Client: The target is a cyclophilin TM1367-like domain-containing protein from Halobacteria.

Target sequence: MSESDLVVTVDGTEIEASWASESPETRRALADVLPVEGRAARWGDELYFDVSVNVDLEPNARAEVEPGTIAYWPQGPAVCLFWGPTPASTGTQPRAASPVNVVAQLDDITPLSRLPDGAGATVRIVDN

Starting binder: QEELEKELEKKIKRIKKKVEKANLDDRQRAMLLALLDAAENSGENIEQFRRWLSEAYETFASSEEAEEIFRMIEKLFENYSRLREEYEREKSQ

The two are predicted to dock like this:
Amino acid sequence: MSESDLVVTVDGTEIEASWASESPETRRALADVLPVEGRAARWGDELYFDVSVNVDLEPNARAEVEPGTIAYWPQGPAVCLFWGPTPASTGTQPRAASPVNVVAQLDDITPLSRLPDGAGATVRIVDN
Amino acid sequence: QEELEKELEKKIKRIKKKVEKANLDDRQRAMLLALLDAAENSGENIEQFRRWLSEAYETFASSEEAEEIFRMIEKLFENYSRLREEYEREKSQ
Repeated sequence: MSESDLVVTVDGTEIEASWASESPETRRALADVLPVEGRAARWGDELYFDVSVNVDLEPNARAEVEPGTIAYWPQGPAVCLFWGPTPASTGTQPRAASPVNVVAQLDDITPLSRLPDGAGATVRIVDN
Repeated sequence: QEELEKELEKKIKRIKKKVEKANLDDRQRAMLLALLDAAENSGENIEQFRRWLSEAYETFASSEEAEEIFRMIEKLFENYSRLREEYEREKSQ
């Protein structure tokens, strides 16, 4: 019995995740193209990789997010994983370079927090 | 310190105008502007900010114009770090 909506793989390590309700158009567009995979670049405690999804910012878009957030960044366009401060942060909270559409939440950020500083990763997202 | 922070703010504003006029893609422009906004608050976290500048370099290496602006930011923070250390030493003596 699996209750998670998504499995996110970071360099082979699987992390469960659940859809959020904040960005329904983005969630639908992303779900339509799953699985997605890419070599994610690093930006502080954020990984991001390109995705072939073209949607506008939604009403709940924001730049500051919680650790464990999975979001869509139109300027990539990219899917982003956040777990801590980025170069855009002014405190301890993750902050995207510009507003993002929040789509999901990771259940456990520990595998991400153990990545070497500055290290990218291969990221894959699959629905369950 | 207030004079140093005002000088930093002035130089950041100048670089932001260059970023806005530069031939950059949307990704590069957003990240450079975000980095510059965060730079105004980096005085207490110089080592952390230098590490993040190093990480950000790989994002910009594919464009000469973006790389030039990144290097301007890098030099700005190196100068700021040096001046702040000199100020702190003079204050403690």

Consultant: Every structure and binding outcome here is a computational prediction rather than a measurement.

Client: In round one, binder M31 touches target W43, Y48 and W73, and binder A38 touches target A88. Do the replacements M31Q and A38L improve binding?

Consultant: No, predicted binding is far worse. No reliable pose emerges, so the cause is unclear.

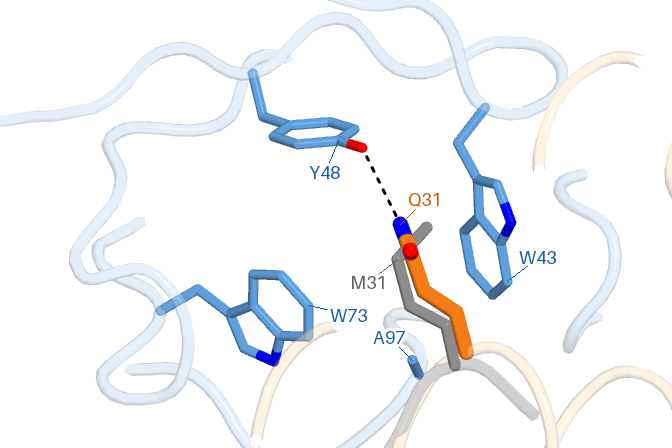
M31Q near target W43, Y48 and W73, with the old side chain gray, the new orange and target residues blue. Each close-up shows one of several predicted models, with close polar atoms joined by dashes; a bond that most other predictions lack is treated as absent in the text.

Client: Binder A34 meets target A97, and binder W52 lies against target P85, T86 and P87. Is attachment better after A34R and W52Q?

Consultant: No, it is predicted to be far poorer, with no dependable placement. Crowding at 34 or losing the aromatic ring could be responsible.

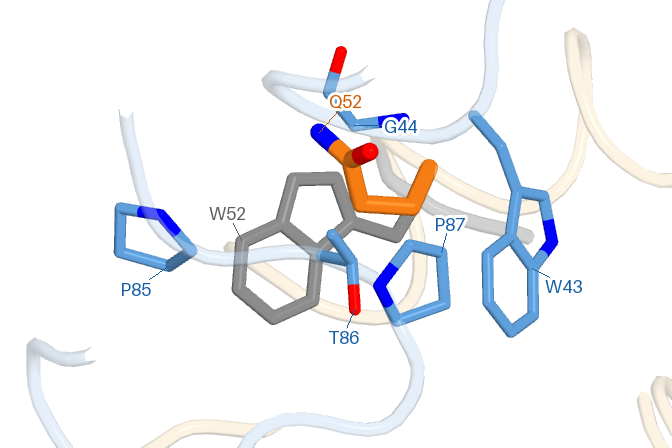
W52Q laid onto the earlier pose, near target P85, T86 and P87.

Client: Binder R27 forms a salt bridge with target D50, touches W73 and hydrogen-bonds to G76's backbone. How would R27Q fare with A38W, beside target A88?

Consultant: Likely far worse than the incumbent. The pose is uncertain, but glutamine cannot keep the salt bridge, and tryptophan may not fit.

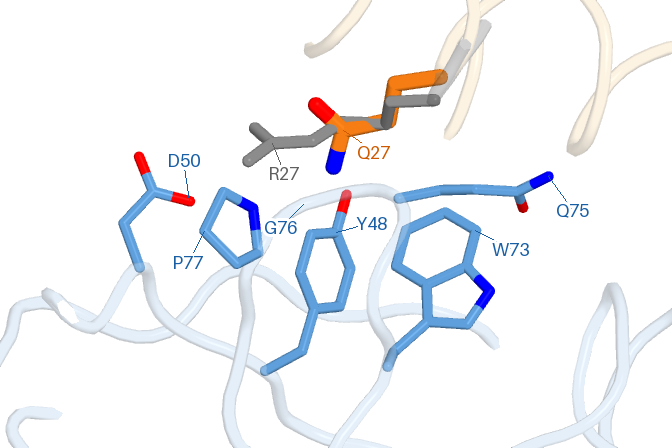
R27Q near target D50, W73 and G76.

Client: Binder E55 hydrogen-bonds to the backbone of target G44 and G118. Does E55N, with M31K among the target's aromatics, destabilize the association?

Consultant: No, predicted stability is about the same, so the starting design stays. K31 keeps the aromatic contacts, probably through its hydrocarbon stem, and adds target A97. N55 only grazes the target.

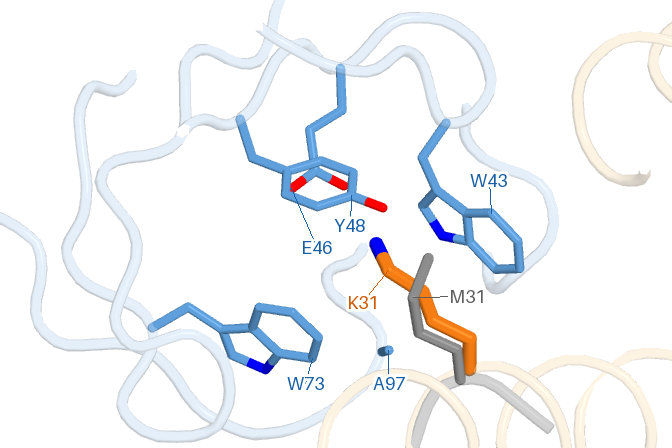
M31K near target W43, Y48 and W73.

Client: At those same sites, do M31F and E55M make the binder stick better?

Consultant: No, predicted binding stays roughly level. F31 meets the same aromatics plus target A97, while M55 makes no lasting contact. Extra packing may offset the lost hydrogen bonds.

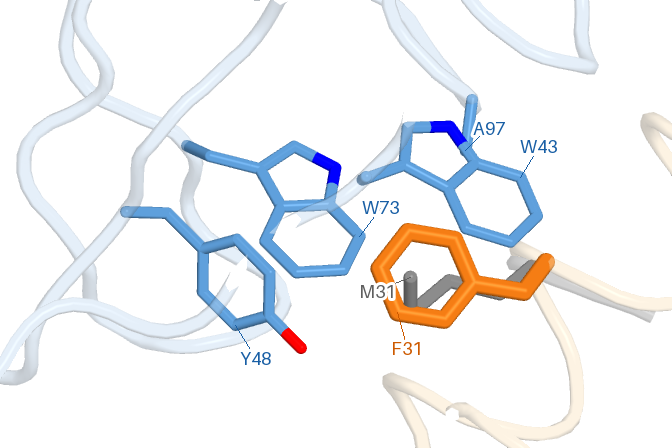
M31F near target W43, Y48, W73 and A97.

Client: Does E55D alone, shortening the acid beside target G44 and G118, improve attachment?

Consultant: No, it is modelled about as before, and is not kept. D55 touches target G118 without the hydrogen bonds, suggesting they are dispensable here.

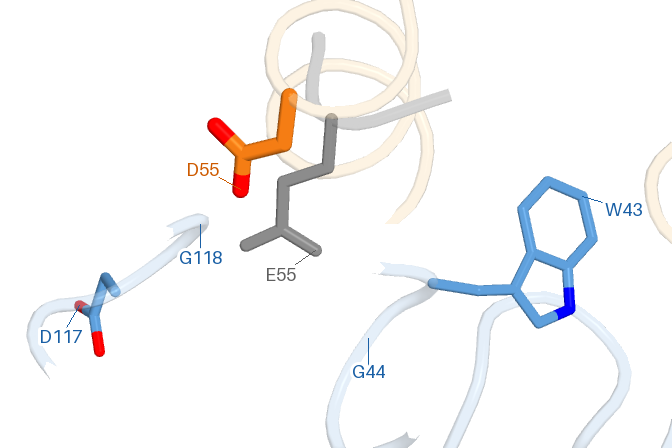
E55D near target G44 and G118.

Client: Binder N41, on helix 2, just brushes target T90. How would N41R fare?

Consultant: Likely far better, and it becomes the incumbent. R41 hydrogen-bonds to target S89's backbone, presumably because arginine reaches a loop that asparagine cannot. Binder L35 and A56 also gain contact with target W43, while binder A38 leaves target A88.

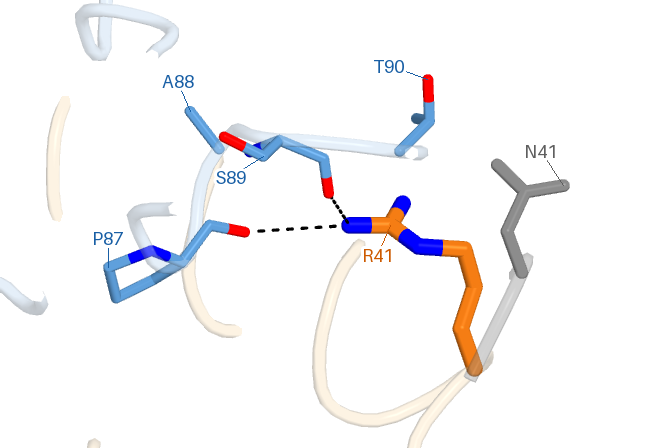
N41R near target P87, S89 and T90.

Client: Binder A34 now touches target A88, while binder E55 meets target R42, G44 and G118. Do A34V and E55D destabilize the association?

Consultant: No, it is predicted to be more stable, and both carry forward. V34 nestles against target W43, P87, A88 and A97, and D55 keeps the backbone hydrogen bonds. Since E55D was neutral earlier, valine filling a hydrophobic gap is the likelier explanation.

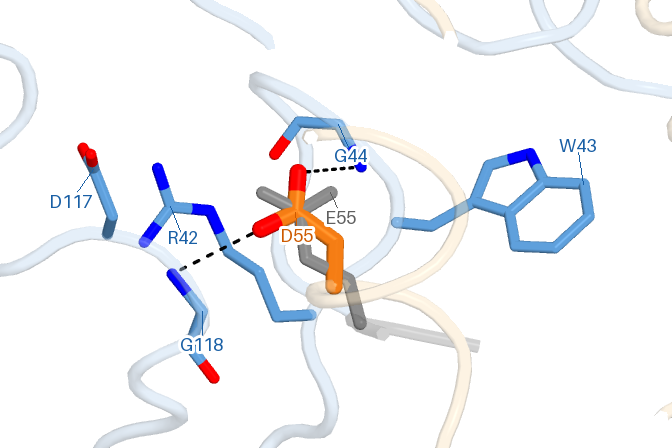
E55D near target R42, G44 and G118.

Client: Do V34Y in that gap and M31V, against target W43, Y48 and W73, improve binding?

Consultant: No, predicted binding is far worse, with no trustworthy pose. Tyrosine may overfill the gap, or valine may fall short of the aromatics.

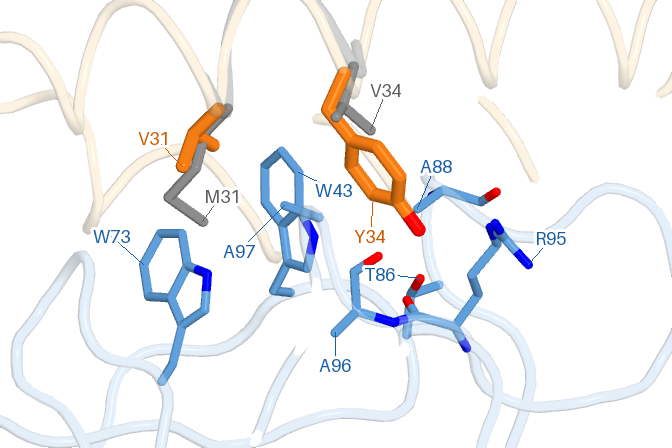
V34Y and M31V laid onto the earlier pose, near target W43, W73, A88 and A97.

Client: Binder A30 grazes target Q75, and binder A38 now rests on target P87. Is attachment better after A30L and A38V?

Consultant: No, computed attachment is far poorer. L30 reaches target A97 and S98, and V38 still touches P87, but binder R41 loses its hydrogen bonds to target P87 and S89. Bulk at 38 may hold that loop away.

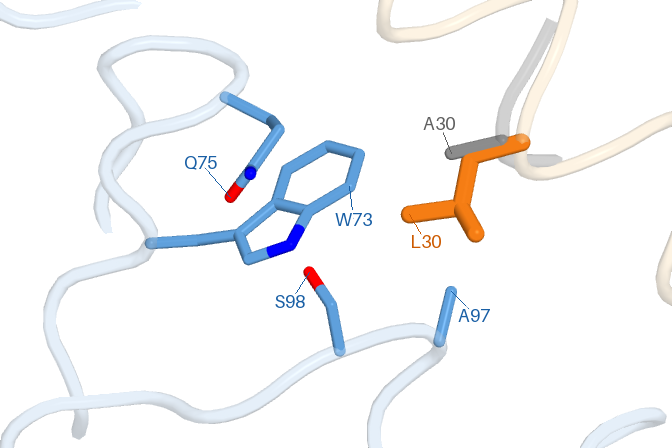
A30L near target Q75, A97 and S98.

Client: Were the binder to carry W52Y, against target P85, T86 and P87, how would it fare?

Consultant: Likely on par with the incumbent, which stays. Y52 keeps those contacts, adds target G44 and hydrogen-bonds to target T86's backbone. Either aromatic ring seems to suit these prolines.

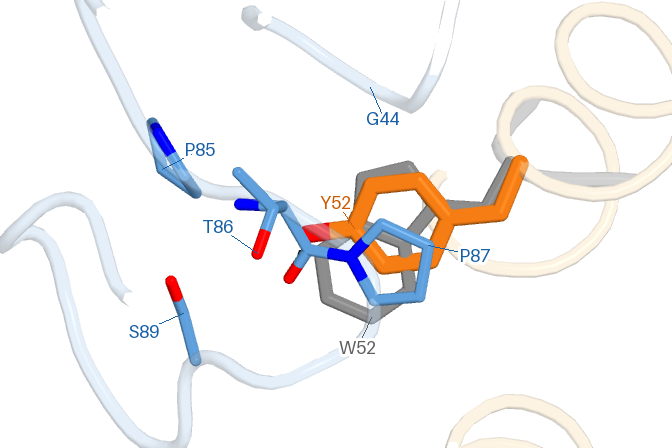
W52Y near target G44, P85, T86 and P87.

Client: Binder R41 bonds to target P87 and S89 and touches T90. Does R41T, with M31F among the target's aromatics, destabilize the association?

Consultant: Yes, predicted stability falls sharply, leaving no reliable pose. Because M31F was tolerated earlier, losing arginine's reach is the likelier cause.

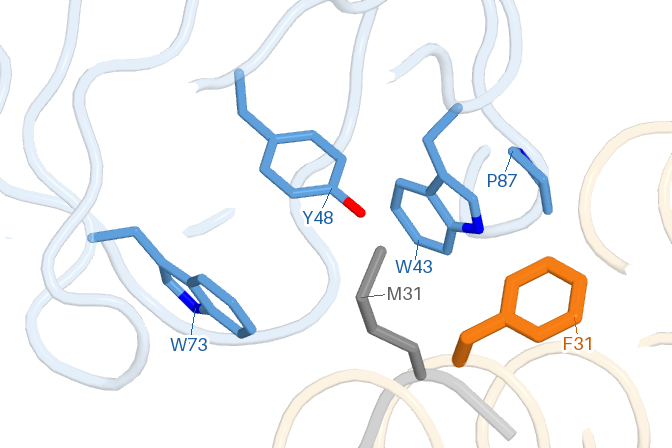
M31F near target W43, Y48 and W73.

Client: Binder D55 contacts target R42, G44 and G118. Does D55F, with A38M beside target P87, make the binder stick better?

Consultant: No, predicted binding is far worse. No convincing placement emerges; either larger side chain might crowd the target's loops.

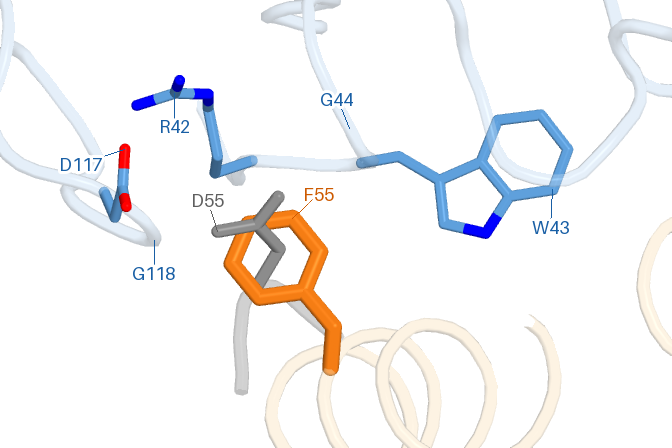
D55F near target R42, G44 and G118.

Client: Binder R51 only skims target D117. Does R51Q, with A38R beside target P87, improve attachment?

Consultant: No, it is expected to be far weaker. Q51 touches target D117, and R38 takes over the backbone bonds to target P87 and S89 from binder R41. Those bonds may be less useful when made from 38, though neither replacement is isolated.

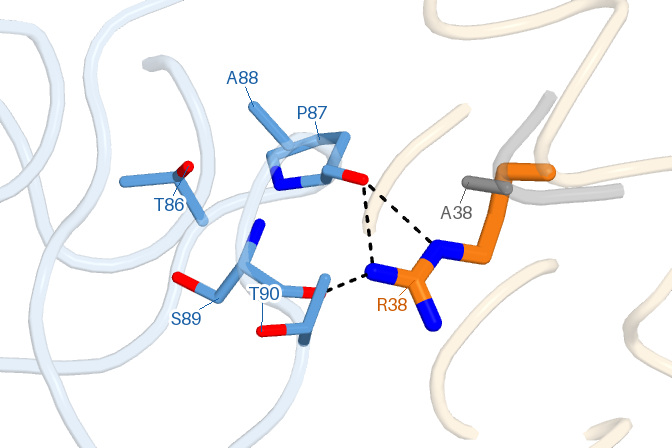
A38R near target P87 and S89.

Client: Binder Q28 has no persistent target contact, and binder A30 grazes target Q75. How would Q28L and A30I fare?

Consultant: Likely better, and both join the incumbent. I30 lies against target Q75 and A97, and binder R27 regains its bond to target G76. L28 makes no lasting contact, so packing at 30 is a plausible reason, though leucine could help by stabilizing the helix.

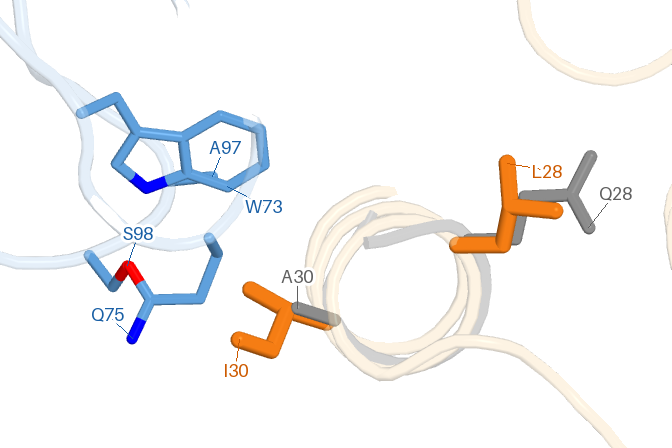
A30I and Q28L, with target W73, Q75 and A97.

Client: Binder L35 touches target W43 and P87. Does L35I, with D55V beside target R42, G44 and G118, destabilize the association?

Consultant: Yes, it is predicted to be far less stable. I35 loses steady contact, V55 merely brushes target R42, and binder W52 leaves target P85 and T86. Side chains that branch near the backbone may fit these helical sites poorly.

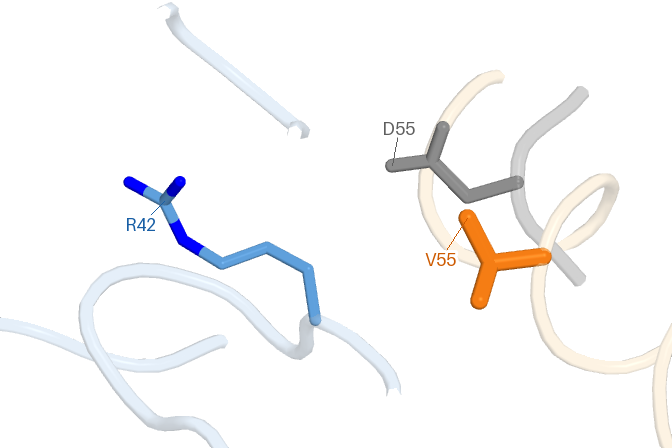
D55V near target R42, with the old binder laid onto the new pose.

Client: Binder V34 meets target W43, P87, A88 and A97. Does V34I, with R51I near target D117, improve binding?

Consultant: No, modelled binding is far worse. I34 keeps the same partners and I51 scarcely reaches the target, but binder I30 loses its contacts. Extra bulk at 34 may lift helix 2, or losing the charge near target D117 may matter.

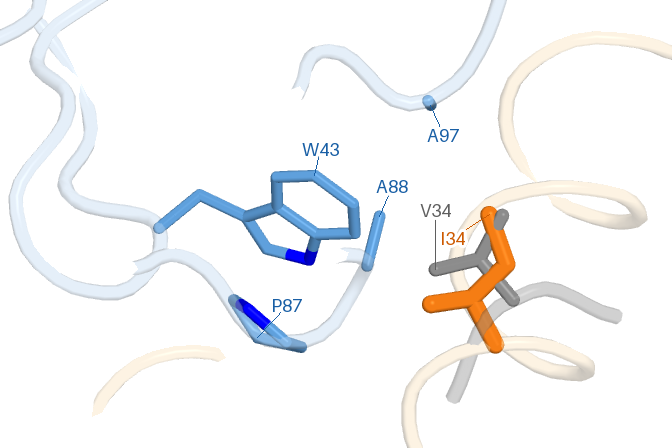
V34I near target W43, P87, A88 and A97.

Client: Binder A56 and F60, on helix 3, both touch target W43. Is attachment better after A56M and F60L?

Consultant: No, predicted attachment is far poorer. M56 still meets target W43, but L60 only grazes target Y48, and binder L35 loses its contacts. The pair probably disturbs the close fit around that tryptophan.

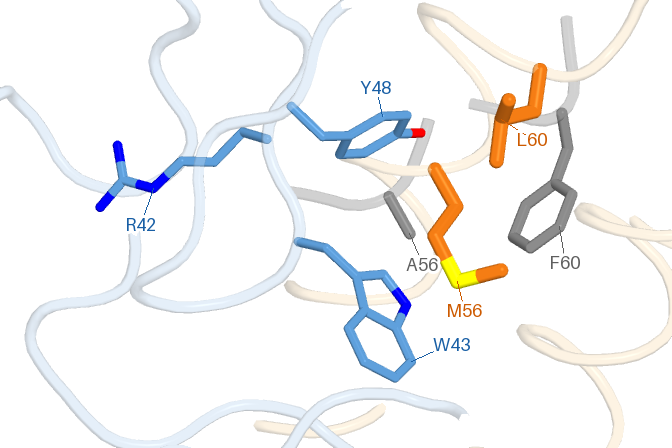
A56M and F60L near target R42, W43 and Y48.

Client: Which design comes out best overall?

Consultant: The one carrying Q28L, A30I, A34V, N41R and E55D. It has a confidently modelled interface and is predicted to bind far better than the start.

Final binder: QEELEKELEKKIKRIKKKVEKANLDDRLRIMLLVLLDAAERSGENIEQFRRWLSDAYETFASSEEAEEIFRMIEKLFENYSRLREEYEREKSQ

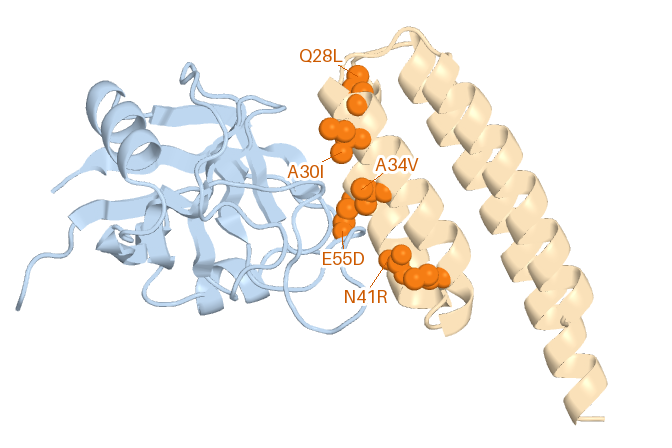
The final complex, target pale blue and binder pale orange, with side chains changed from the start as orange spheres.

Client: What does this target want from a binder?

Consultant: The predictions favor a snug hydrophobic patch around target W43, built from binder M31, V34, L35, A56 and F60, with I30 extending toward target Q75 and A97. Arginines flank it: binder R27 pairs with target D50, and binder R41, the clearest single gain, reaches the backbone of target P87 and S89.

On helix 3, they favor an aromatic at 52 against the target's prolines, with D55 bonding to target backbone and T59 to target Y48. Positions 31 and 55 allow some variety. They disfavor shortening either arginine, enlarging A38 or A56, exceeding valine's size at 34, and placing valine or phenylalanine at 55, though each warning rests on paired replacements.